# Nanobody design against NrdH-redoxin

The target is a bacterial NrdH-redoxin: MSPPQNVKKPLLSAGNWANQPPAHRVTLLTKDGCHLCEDARAVVTAACRDTGSEFTEVDITTDSALLRDYANYIPVVFVDGAPWDQLRIDEQRLRNMLG

The starting nanobody, numbered sequentially along the chain rather than by an antibody scheme: QVQLQESGGGLVQAGGSLRLSCAGSGRSLSRYSVAWFRQAPGKEREFVSSIMRNIDITVYRDSVKGRFTIARDNAANAVYLQMNSLKPEDTAVYYCAAFEFREWRAYWGQGTQVTVSS

Co-folded model of the target and the binder:
Amino acid sequence: MSPPQNVKKPLLSAGNWANQPPAHRVTLLTKDGCHLCEDARAVVTAACRDTGSEFTEVDITTDSALLRDYANYIPVVFVDGAPWDQLRIDEQRLRNMLG
Amino acid sequence: QVQLQESGGGLVQAGGSLRLSCAGSGRSLSRYSVAWFRQAPGKEREFVSSIMRNIDITVYRDSVKGRFTIARDNAANAVYLQMNSLKPEDTAVYYCAAFEFREWRAYWGQGTQVTVSS
């Protein structure tokens, strides 16, 4: 079964973060050899640097449960622990969320 | 679908501790990333802490780092928020939410009141 493209995003709107902290924590799920992941890493790195947000990358091949759950959807972006976006990550949307 | 019920709130003096529980029913909470949010009177809801599904990553709002700890207990089908060194600004209704990535859905509890007096 193919993963959905352009899934409705994000699960939490910017309004749900109304007392937006000065910085967010972004988590990026990836694996080696994933071209979309390379693109997403570039976008997330730049957006986090420019907005002062923290960023952590997690290699899903390090855990069989992560691989089972996310392999068909990577790259996956979480903002503050909530799933935010996947596959092709829009830089402007992310900057707007973080900034 | 999962149903969530928060508990463990109450009145506590500044410097005190409380442990909130987010109990799941209907489905195992192990299937979800779980987060705590809080809402003080006259303010919008804000993120507090989260624990991701199936990985050992926890996230905290900066103002609670070092004071709050989120933990998952799959045997009890619950997620806890241990709140230490409480401050009056931590006063709020605390909500837990469970996020299901595959269906892109969020499930919310009813909330539990935490009041920290000076």
């Amino acid at each position: 079964m193919s993963p959905p493209q352009n899934v409705k995003k994000p699960l939490l709107s910017a309004g749900n973060w109304a007392n937006q902290p000065p910085a967010h924590r972004v988590t990026l799920l990836t694996k080696d050899g994933c071209h979309l992941c390379e693109d997403a890493r570039a976008v997330v790195t730049a957006a986090c640097r420019d907005t002062g947000s923290e960023f952590t990358e997690v290699d899903i091949t390090t855990d069989s449960a992560l691989l089972r759950d996310y392999a068909n959807y990577i790259p996956v972006v979480f903002v503050d622990g909530a799933p935010w976006d996947q596959l092709r990550i829009d830089e402007q949307r992310l900057r707007n969320m973080l900034g | 679908q999962v149903q969530l019920q928060e508990s463990g709130g109450g009145l506590v003096q500044a410097g005190g501790s409380l442990r909130l529980s987010c109990a799941g029913s209907g489905r195992s909470l192990s299937r979800y990333s779980v987060a705590w949010f809080r809402q003080a009177p006259g303010k919008e809801r804000e993120f507090v802490s989260s624990i991701m599904r199936n990985i050992d990553i926890t996230v905290y709002r900066d103002s609670v780092k070092g004071r709050f700890t989120i933990a998952r207990d799959n045997a009890a089908n619950a997620v806890y928020l241990q709140m230490n060194s409480l401050k009056p600004e931590d006063t709020a209704v605390y909500y837990c939410a469970a996020f299901e990535f595959r269906e892109w859905r969020a499930y919310w509890g009813q909330g539990t009141q935490v009041t920290v007096s000076s």

Every structure and outcome here is a computed prediction, not a laboratory measurement.

## Trial 1: N54L and E103D

The swaps fall in the binder's CDR2 and CDR3. The parent, meaning the best design so far, is the starting nanobody, which has no dependable position on the target and thus no assignable contacts. The pair is predicted to leave the complex about as stable as before. Neither the leucine nor the shorter acid settles the binder into place, and the parent stays.

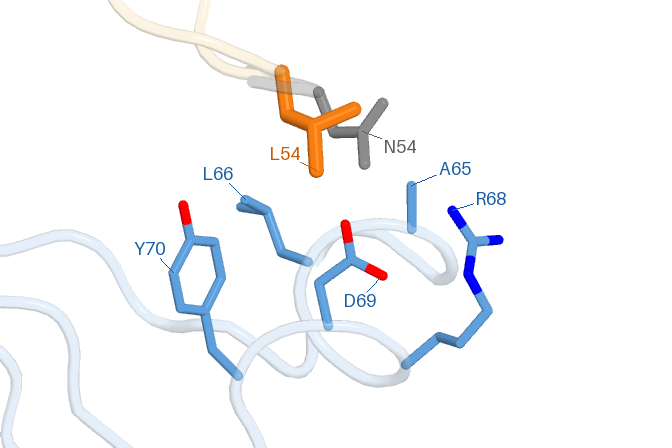
N54L near target A65, L66 and D69, with the old side chain gray, the new one orange and target residues blue. Throughout, dashed lines are the polar contacts of just the one model drawn; the text follows the consensus of the predictions, so the two can differ.

## Trial 2: V34L and E103D

E103D now accompanies a swap at V34 in CDR1; neither old residue has a known partner. Under this variant, the modelled interaction is essentially unaffected. Both swaps preserve their chemical class, which may be too little to change recognition. Placement remains uncertain, and neither is kept.

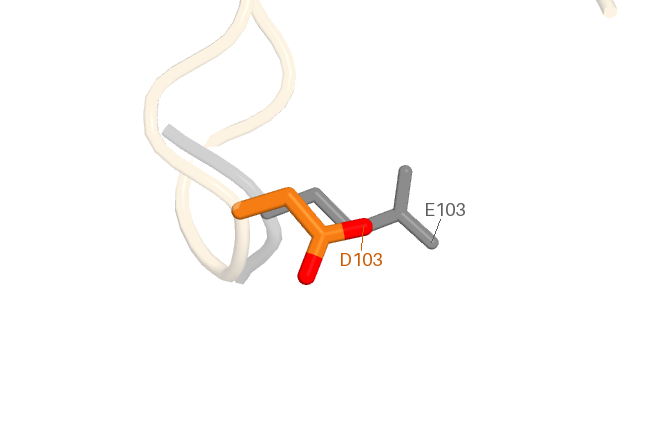
E103D, with no target residue near enough to draw.

## Trial 3: M52V and R105Q

These swaps replace a flexible methionine in CDR2 and a positive charge in CDR3, both without established contacts. Introducing them brings a predicted decline in binding. The variant also lacks a reliable position, so contacts cannot explain the result. The parent stands.

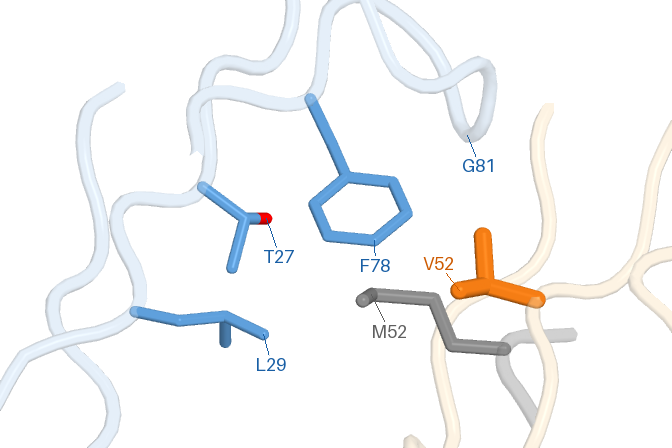
M52V beside target T27, L29, F78 and G81.

## Trial 4: S33A and F101T

CDR1 gives up a hydroxyl and CDR3 an aromatic ring, neither with a defined partner. Prediction places the pair below the parent, and it is dropped. Reduced hydrophobic surface at 101 could matter, but no trustworthy complex emerges to test that idea.

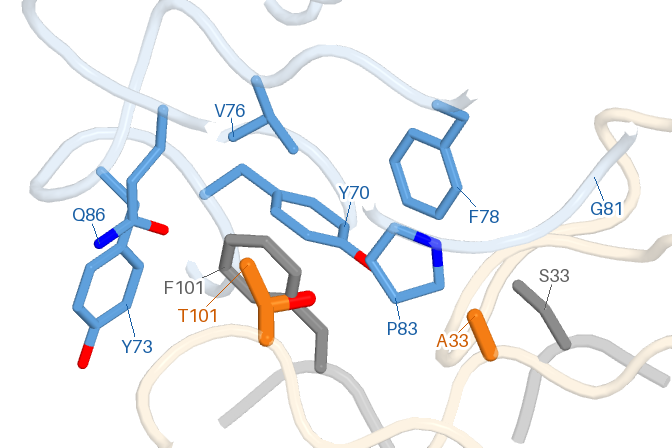
F101T and S33A among target Y70, Y73, F78, G81 and P83.

## Trial 5: R53S, I55T and F99R

Two CDR2 positions become small and polar, while a CDR3 phenylalanine becomes arginine. What the old residues touch is unknown. With these in place, the binder is expected to underperform the parent. It remains unplaced, with two fewer nonpolar side chains to bury, which may be the cost. All three swaps are discarded.

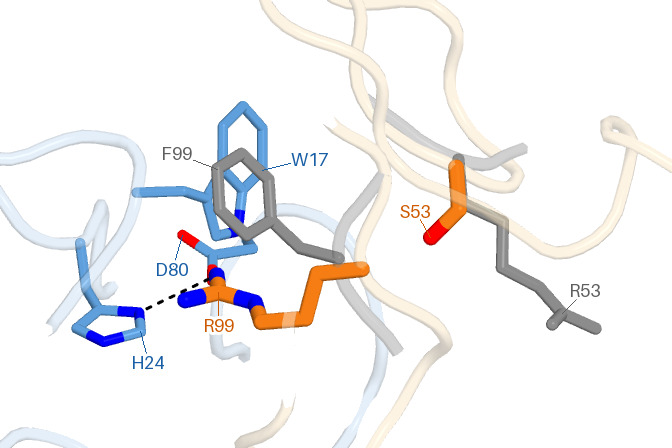
F99R and R53S near target W17, H24 and D80, with the old binder overlaid on the new pose.

## Trial 6: S50R and R105I

This trial adds an arginine to CDR2 and removes one from CDR3, at positions with no assigned contacts. The predicted outcome is a loss of affinity. The binding arrangement is still unresolved, leaving the cause open, and the parent is retained.

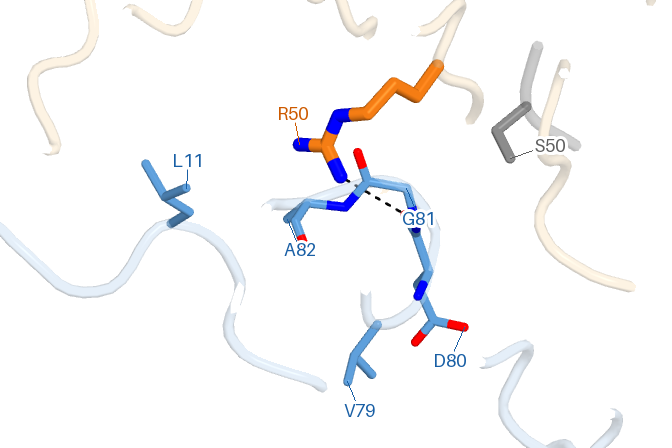
S50R next to target L11, D80, G81 and A82.

## Trial 7: S50G and F99Q

Binder S50 loses its side chain and F99 trades its ring for an amide; neither has an identified partner. The computed effect is to destabilize the complex, so the pair is set aside. As in trial 5, a polar residue at 99 accompanies a decline, but other swaps and uncertain placement cloud both cases.

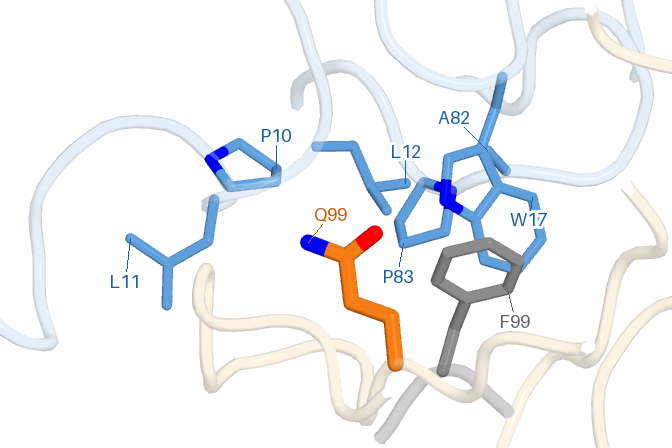
F99Q near target P10, L11, W17 and P83.

## Trial 8: S50R and R102G

S50R returns alongside the removal of a CDR3 arginine side chain, again with no prior contacts to go on. Under this variant, interaction is predicted to be disfavoured, and the parent stays. No credible interface appears. Both arginine and glycine at 50 have fared poorly, so bulk alone is an unlikely explanation.

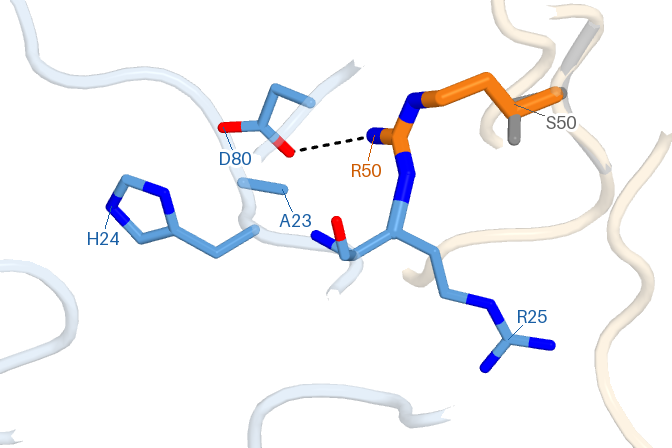
S50R near target H24, R25 and D80, with the old binder superimposed on the new pose.

## Trial 9: F101N and R105D

In CDR3, a ring becomes an amide and a positive charge turns negative, both at sites whose partners are undetermined. Make these swaps and the modelled binding declines. The loop's greater polarity may contribute, though no reliable structure supports this. Neither swap carries forward.

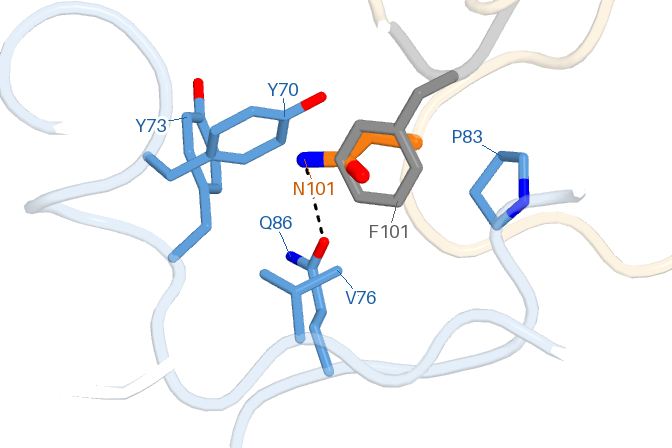
F101N among target Y70, Y73, V76 and P83.

## Trial 10: I55F and F101L

A ring enters CDR2 and another leaves CDR3, replacing residues without known contacts. The calculation puts this variant below the parent, and it is dropped, still without a settled position. Both sites stay hydrophobic, so shape may matter, although either swap could be responsible.

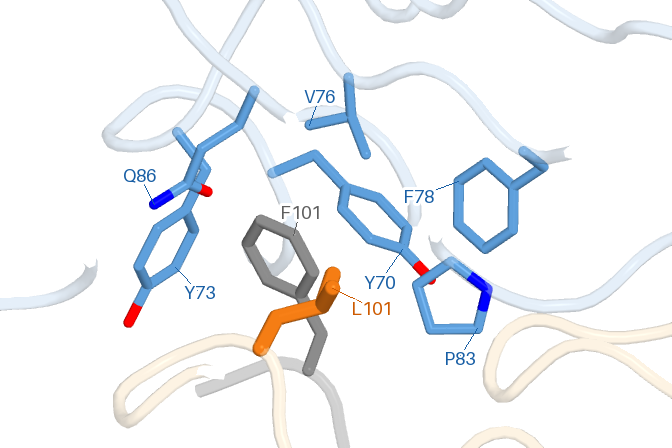
F101L among target Y70, Y73, V76, F78 and P83.

## Trial 11: R53W, N54L and V59H

All three swaps lie in CDR2, where the old residues have no assignable partners. With them in place, the binder is predicted to outbind the parent by a wide margin, and it becomes the new parent.

A defined interface appears. Binder L54 rests against the target's helical A65 and L66, a natural match for leucine. Binder H59 lies against target R25, D80 and G81 and hydrogen-bonds to the G81 backbone, which valine's side chain cannot do. Binder W53 makes no lasting contact. N54L brought no gain in trial 1, so it probably needs at least one of these companions.

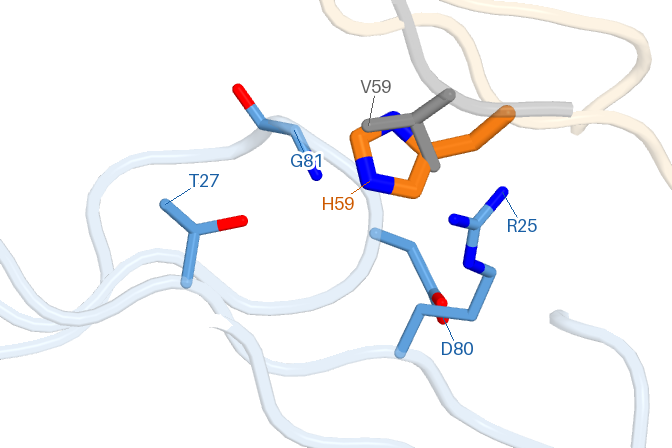
V59H beside target R25, T27, D80 and G81.

## Trial 12: S50N and R105L

Binder S50 hydrogen-bonds to the backbone of target D80, while R105 has no stable partner. The predicted outcome of swapping them is a loss of affinity, so the parent stays.

Binder N50 touches target W17 and G81, moving its hydrogen bond to the G81 backbone, and L105 meets target N6. Binder T58 loses its backbone bond to target R25, and binder W104 leaves target P10. The longer amide may fit this loop less well than serine, but its effect cannot be separated from leucine's.

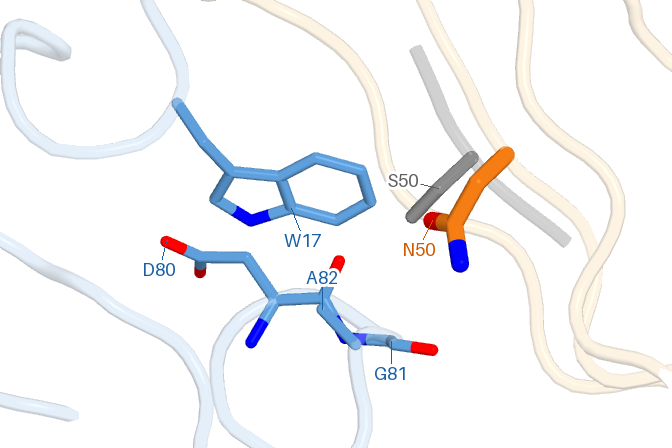
S50N beside target W17, D80, G81 and A82.

## Trial 13: W104M and R105S

In CDR3, W104 lies against target P10 and Q86, and R105 holds no consistent contact. The swaps leave the predicted stability of the complex roughly unchanged and are not adopted.

Binder M104 meets target P83 and W84, while S105 and Y107 touch target K8. Binder E103 gains a salt bridge to that lysine, and A106 a backbone bond with target K9. However, binder R102 loses its packing and salt bridge with target D69. The gains and losses plausibly cancel.

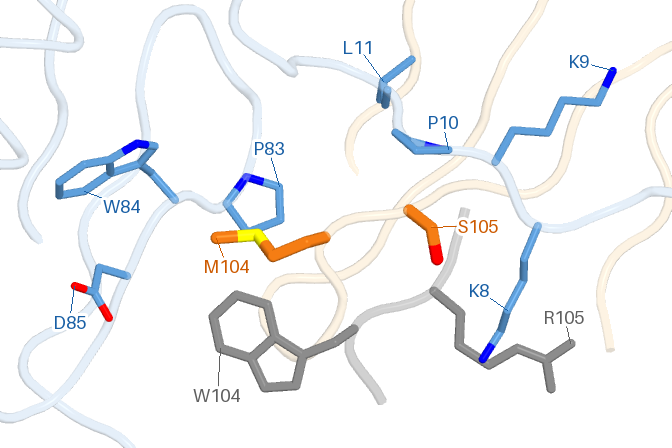
W104M and R105S near target K8, K9, P83 and W84, with the old binder overlaid on the new pose.

## Trial 14: F99M and E103D

Binder F99 sits against target L11 and P83, while E103 has no persistent partner. Under this CDR3 variant, interaction is predicted to be favoured, and it takes over as parent.

Binder M99 keeps target P83 and exchanges L11 for S13; D103 still makes no regular contact. A flexible hydrophobic chain may fit here more easily than a rigid ring. The contacts say little about the gain, however, and although E103D brought none in trials 1 and 2, it may contribute in this setting.

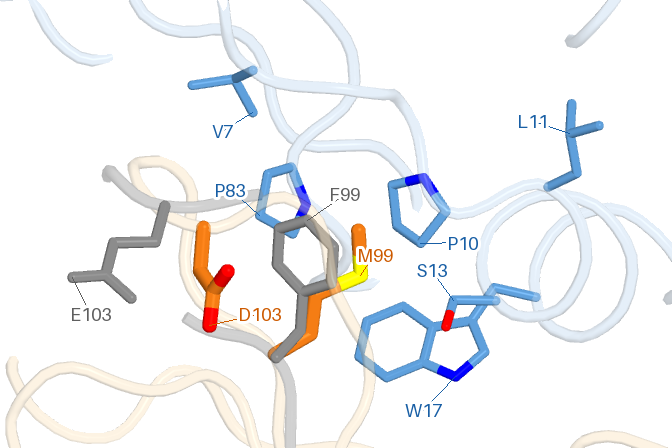
F99M and E103D near target V7, L11, S13 and P83.

## Trial 15: R102G and D103E

Binder R102 hydrogen-bonds to the backbone of target D69 and leans on target Y73; D103 has no steady partner. Introducing the two swaps gives a decline in computed binding, and the parent is kept.

Neither new residue holds on to the target, although binder F101 picks up target V76 and Q86. Losing arginine's reach to D69 and Y73 is a likely cost, but glycine's flexibility or the return to glutamate could share the blame.

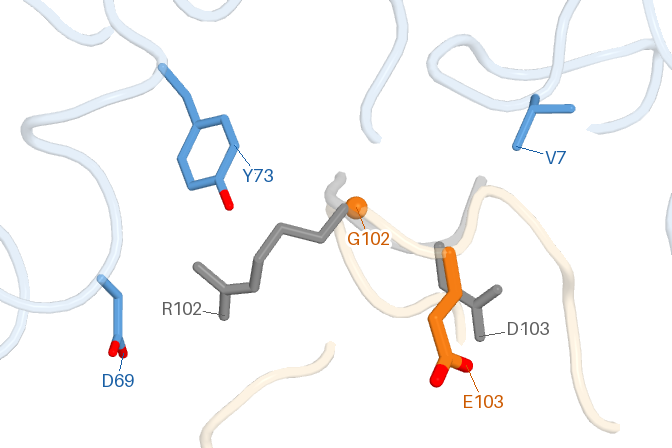
R102G and D103E near target V7, D69 and Y73.

## Trial 16: S33K and R102Y

Binder S33 in CDR1 touches target W17 and hydrogen-bonds to the G81 backbone, while binder R102 engages target D69 and Y73. Prediction places the variant far below the parent, and it is discarded.

The binder no longer has a dependable position. Lysine may be too long for a site that serine fills close to the target backbone, and tyrosine cannot reproduce arginine's charged tip. Either or both could undo the interface.

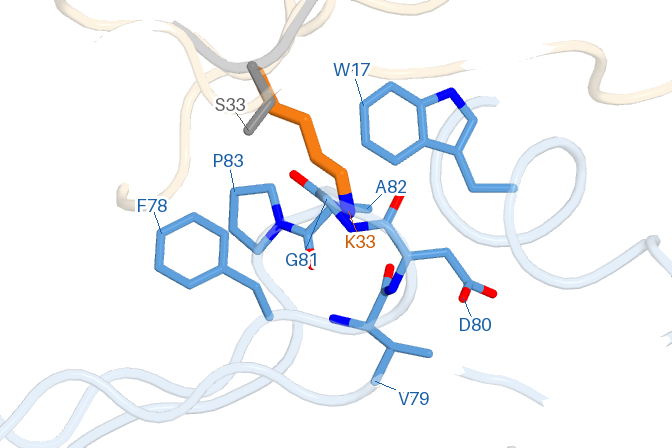
S33K near target W17, F78, G81 and P83, with the variant overlaid on the earlier design's pose.

## Trial 17: W104M and R105S

The swaps from trial 13 return on a parent carrying M99 and D103. Here binder W104 contacts target P10, P83, W84 and D85, and R105 just grazes target S13. With the pair in place, the binder is expected to outbind the parent, and both swaps carry forward.

Binder M104 lies along target P83 through Q86 and forms a backbone-to-backbone bond with target L11; S105 meets target K8. Binder M99 adds target L11 and A82, and binder F101 adds target V76. Binder A35 leaves target W17, and binder T58 loses its bond to target R25.

Slimmer side chains may let CDR3 settle closer, with one less positive charge near the target's lysines. The contrast with trial 13 suggests that the benefit depends on position 99, 103 or both.

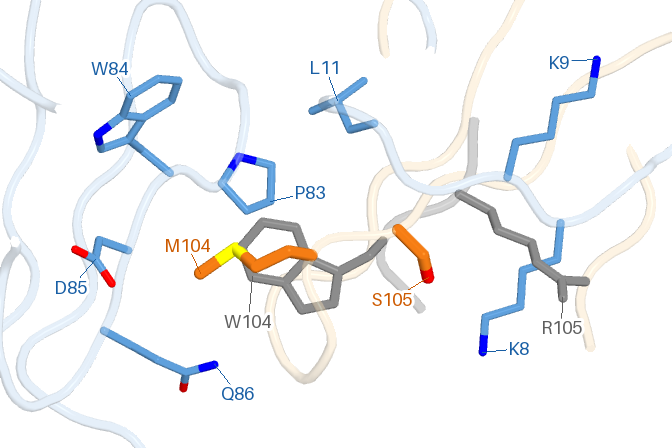
W104M and R105S near target K8, L11, P83, W84 and Q86.

## Trial 18: L54G, M104W and S105R

Binder L54 covers target A65 and L66, M104 engages target L11 and P83 through Q86, and S105 touches target K8. The predicted outcome of replacing all three is a large loss of affinity, so the parent stays.

The binder shifts. Its G54 has no lasting contact, W104 meets target K9, and R105 only brushes target L11 and L12. Binder S33, A35 and M99 move onto target W17, but H59 loses its bond to target G81 and M99 leaves target L11 and A82. The CDR3 swaps merely restore an earlier parent's residues, so losing the leucine probably adds to the cost of undoing trial 17.

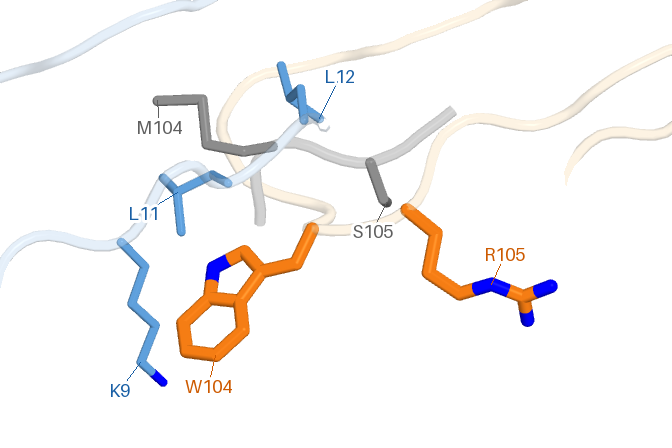
M104W and S105R near target K9, L11 and L12, with the old binder superimposed on the new pose.

## Final design and target preferences

The best design overall comes from trial 17: QVQLQESGGGLVQAGGSLRLSCAGSGRSLSRYSVAWFRQAPGKEREFVSSIMWLIDITHYRDSVKGRFTIARDNAANAVYLQMNSLKPEDTAVYYCAAMEFRDMSAYWGQGTQVTVSS

It carries R53W, N54L, V59H, F99M, E103D, W104M and R105S. It is predicted to bind far better than the start, with moderate confidence in the interface.

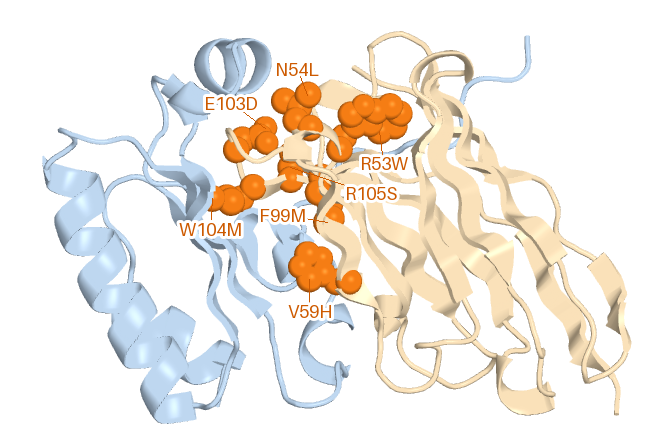
The whole final complex, with the target pale blue, the binder pale orange and side chains changed from the start as orange spheres.

The predictions favour hydrophobic cover at two sites. In CDR2, L54 and I55 meet the target's helix at L66, with M52 on target T27 and F78. In CDR3, F101 sits among target Y70, Y73, V76, F78 and P83, while flexible methionines at 99 and 104 flank target P83. Binder framework residues F37 and F47 add contacts around target W17 and Q20.

Polar groups appear most useful where they reach the target backbone: small serines at binder 33 and 50 and histidine at 59 for the D80–G81 loop, and arginine at 102 for D69. Near the target's N-terminus, the models favour aspartate at 103, which finally forms a salt bridge with target K8, and serine at 105, beside a backbone bond from binder A106 to target K9.

The predictions argue against long side chains at binder 33 or 50, glycine at 54, polar residues at 99, and replacing F101 or R102. Every trial combines swaps, so these preferences are inferences, and those for 101 and for polar residues at 99 rest on variants with no reliable placement.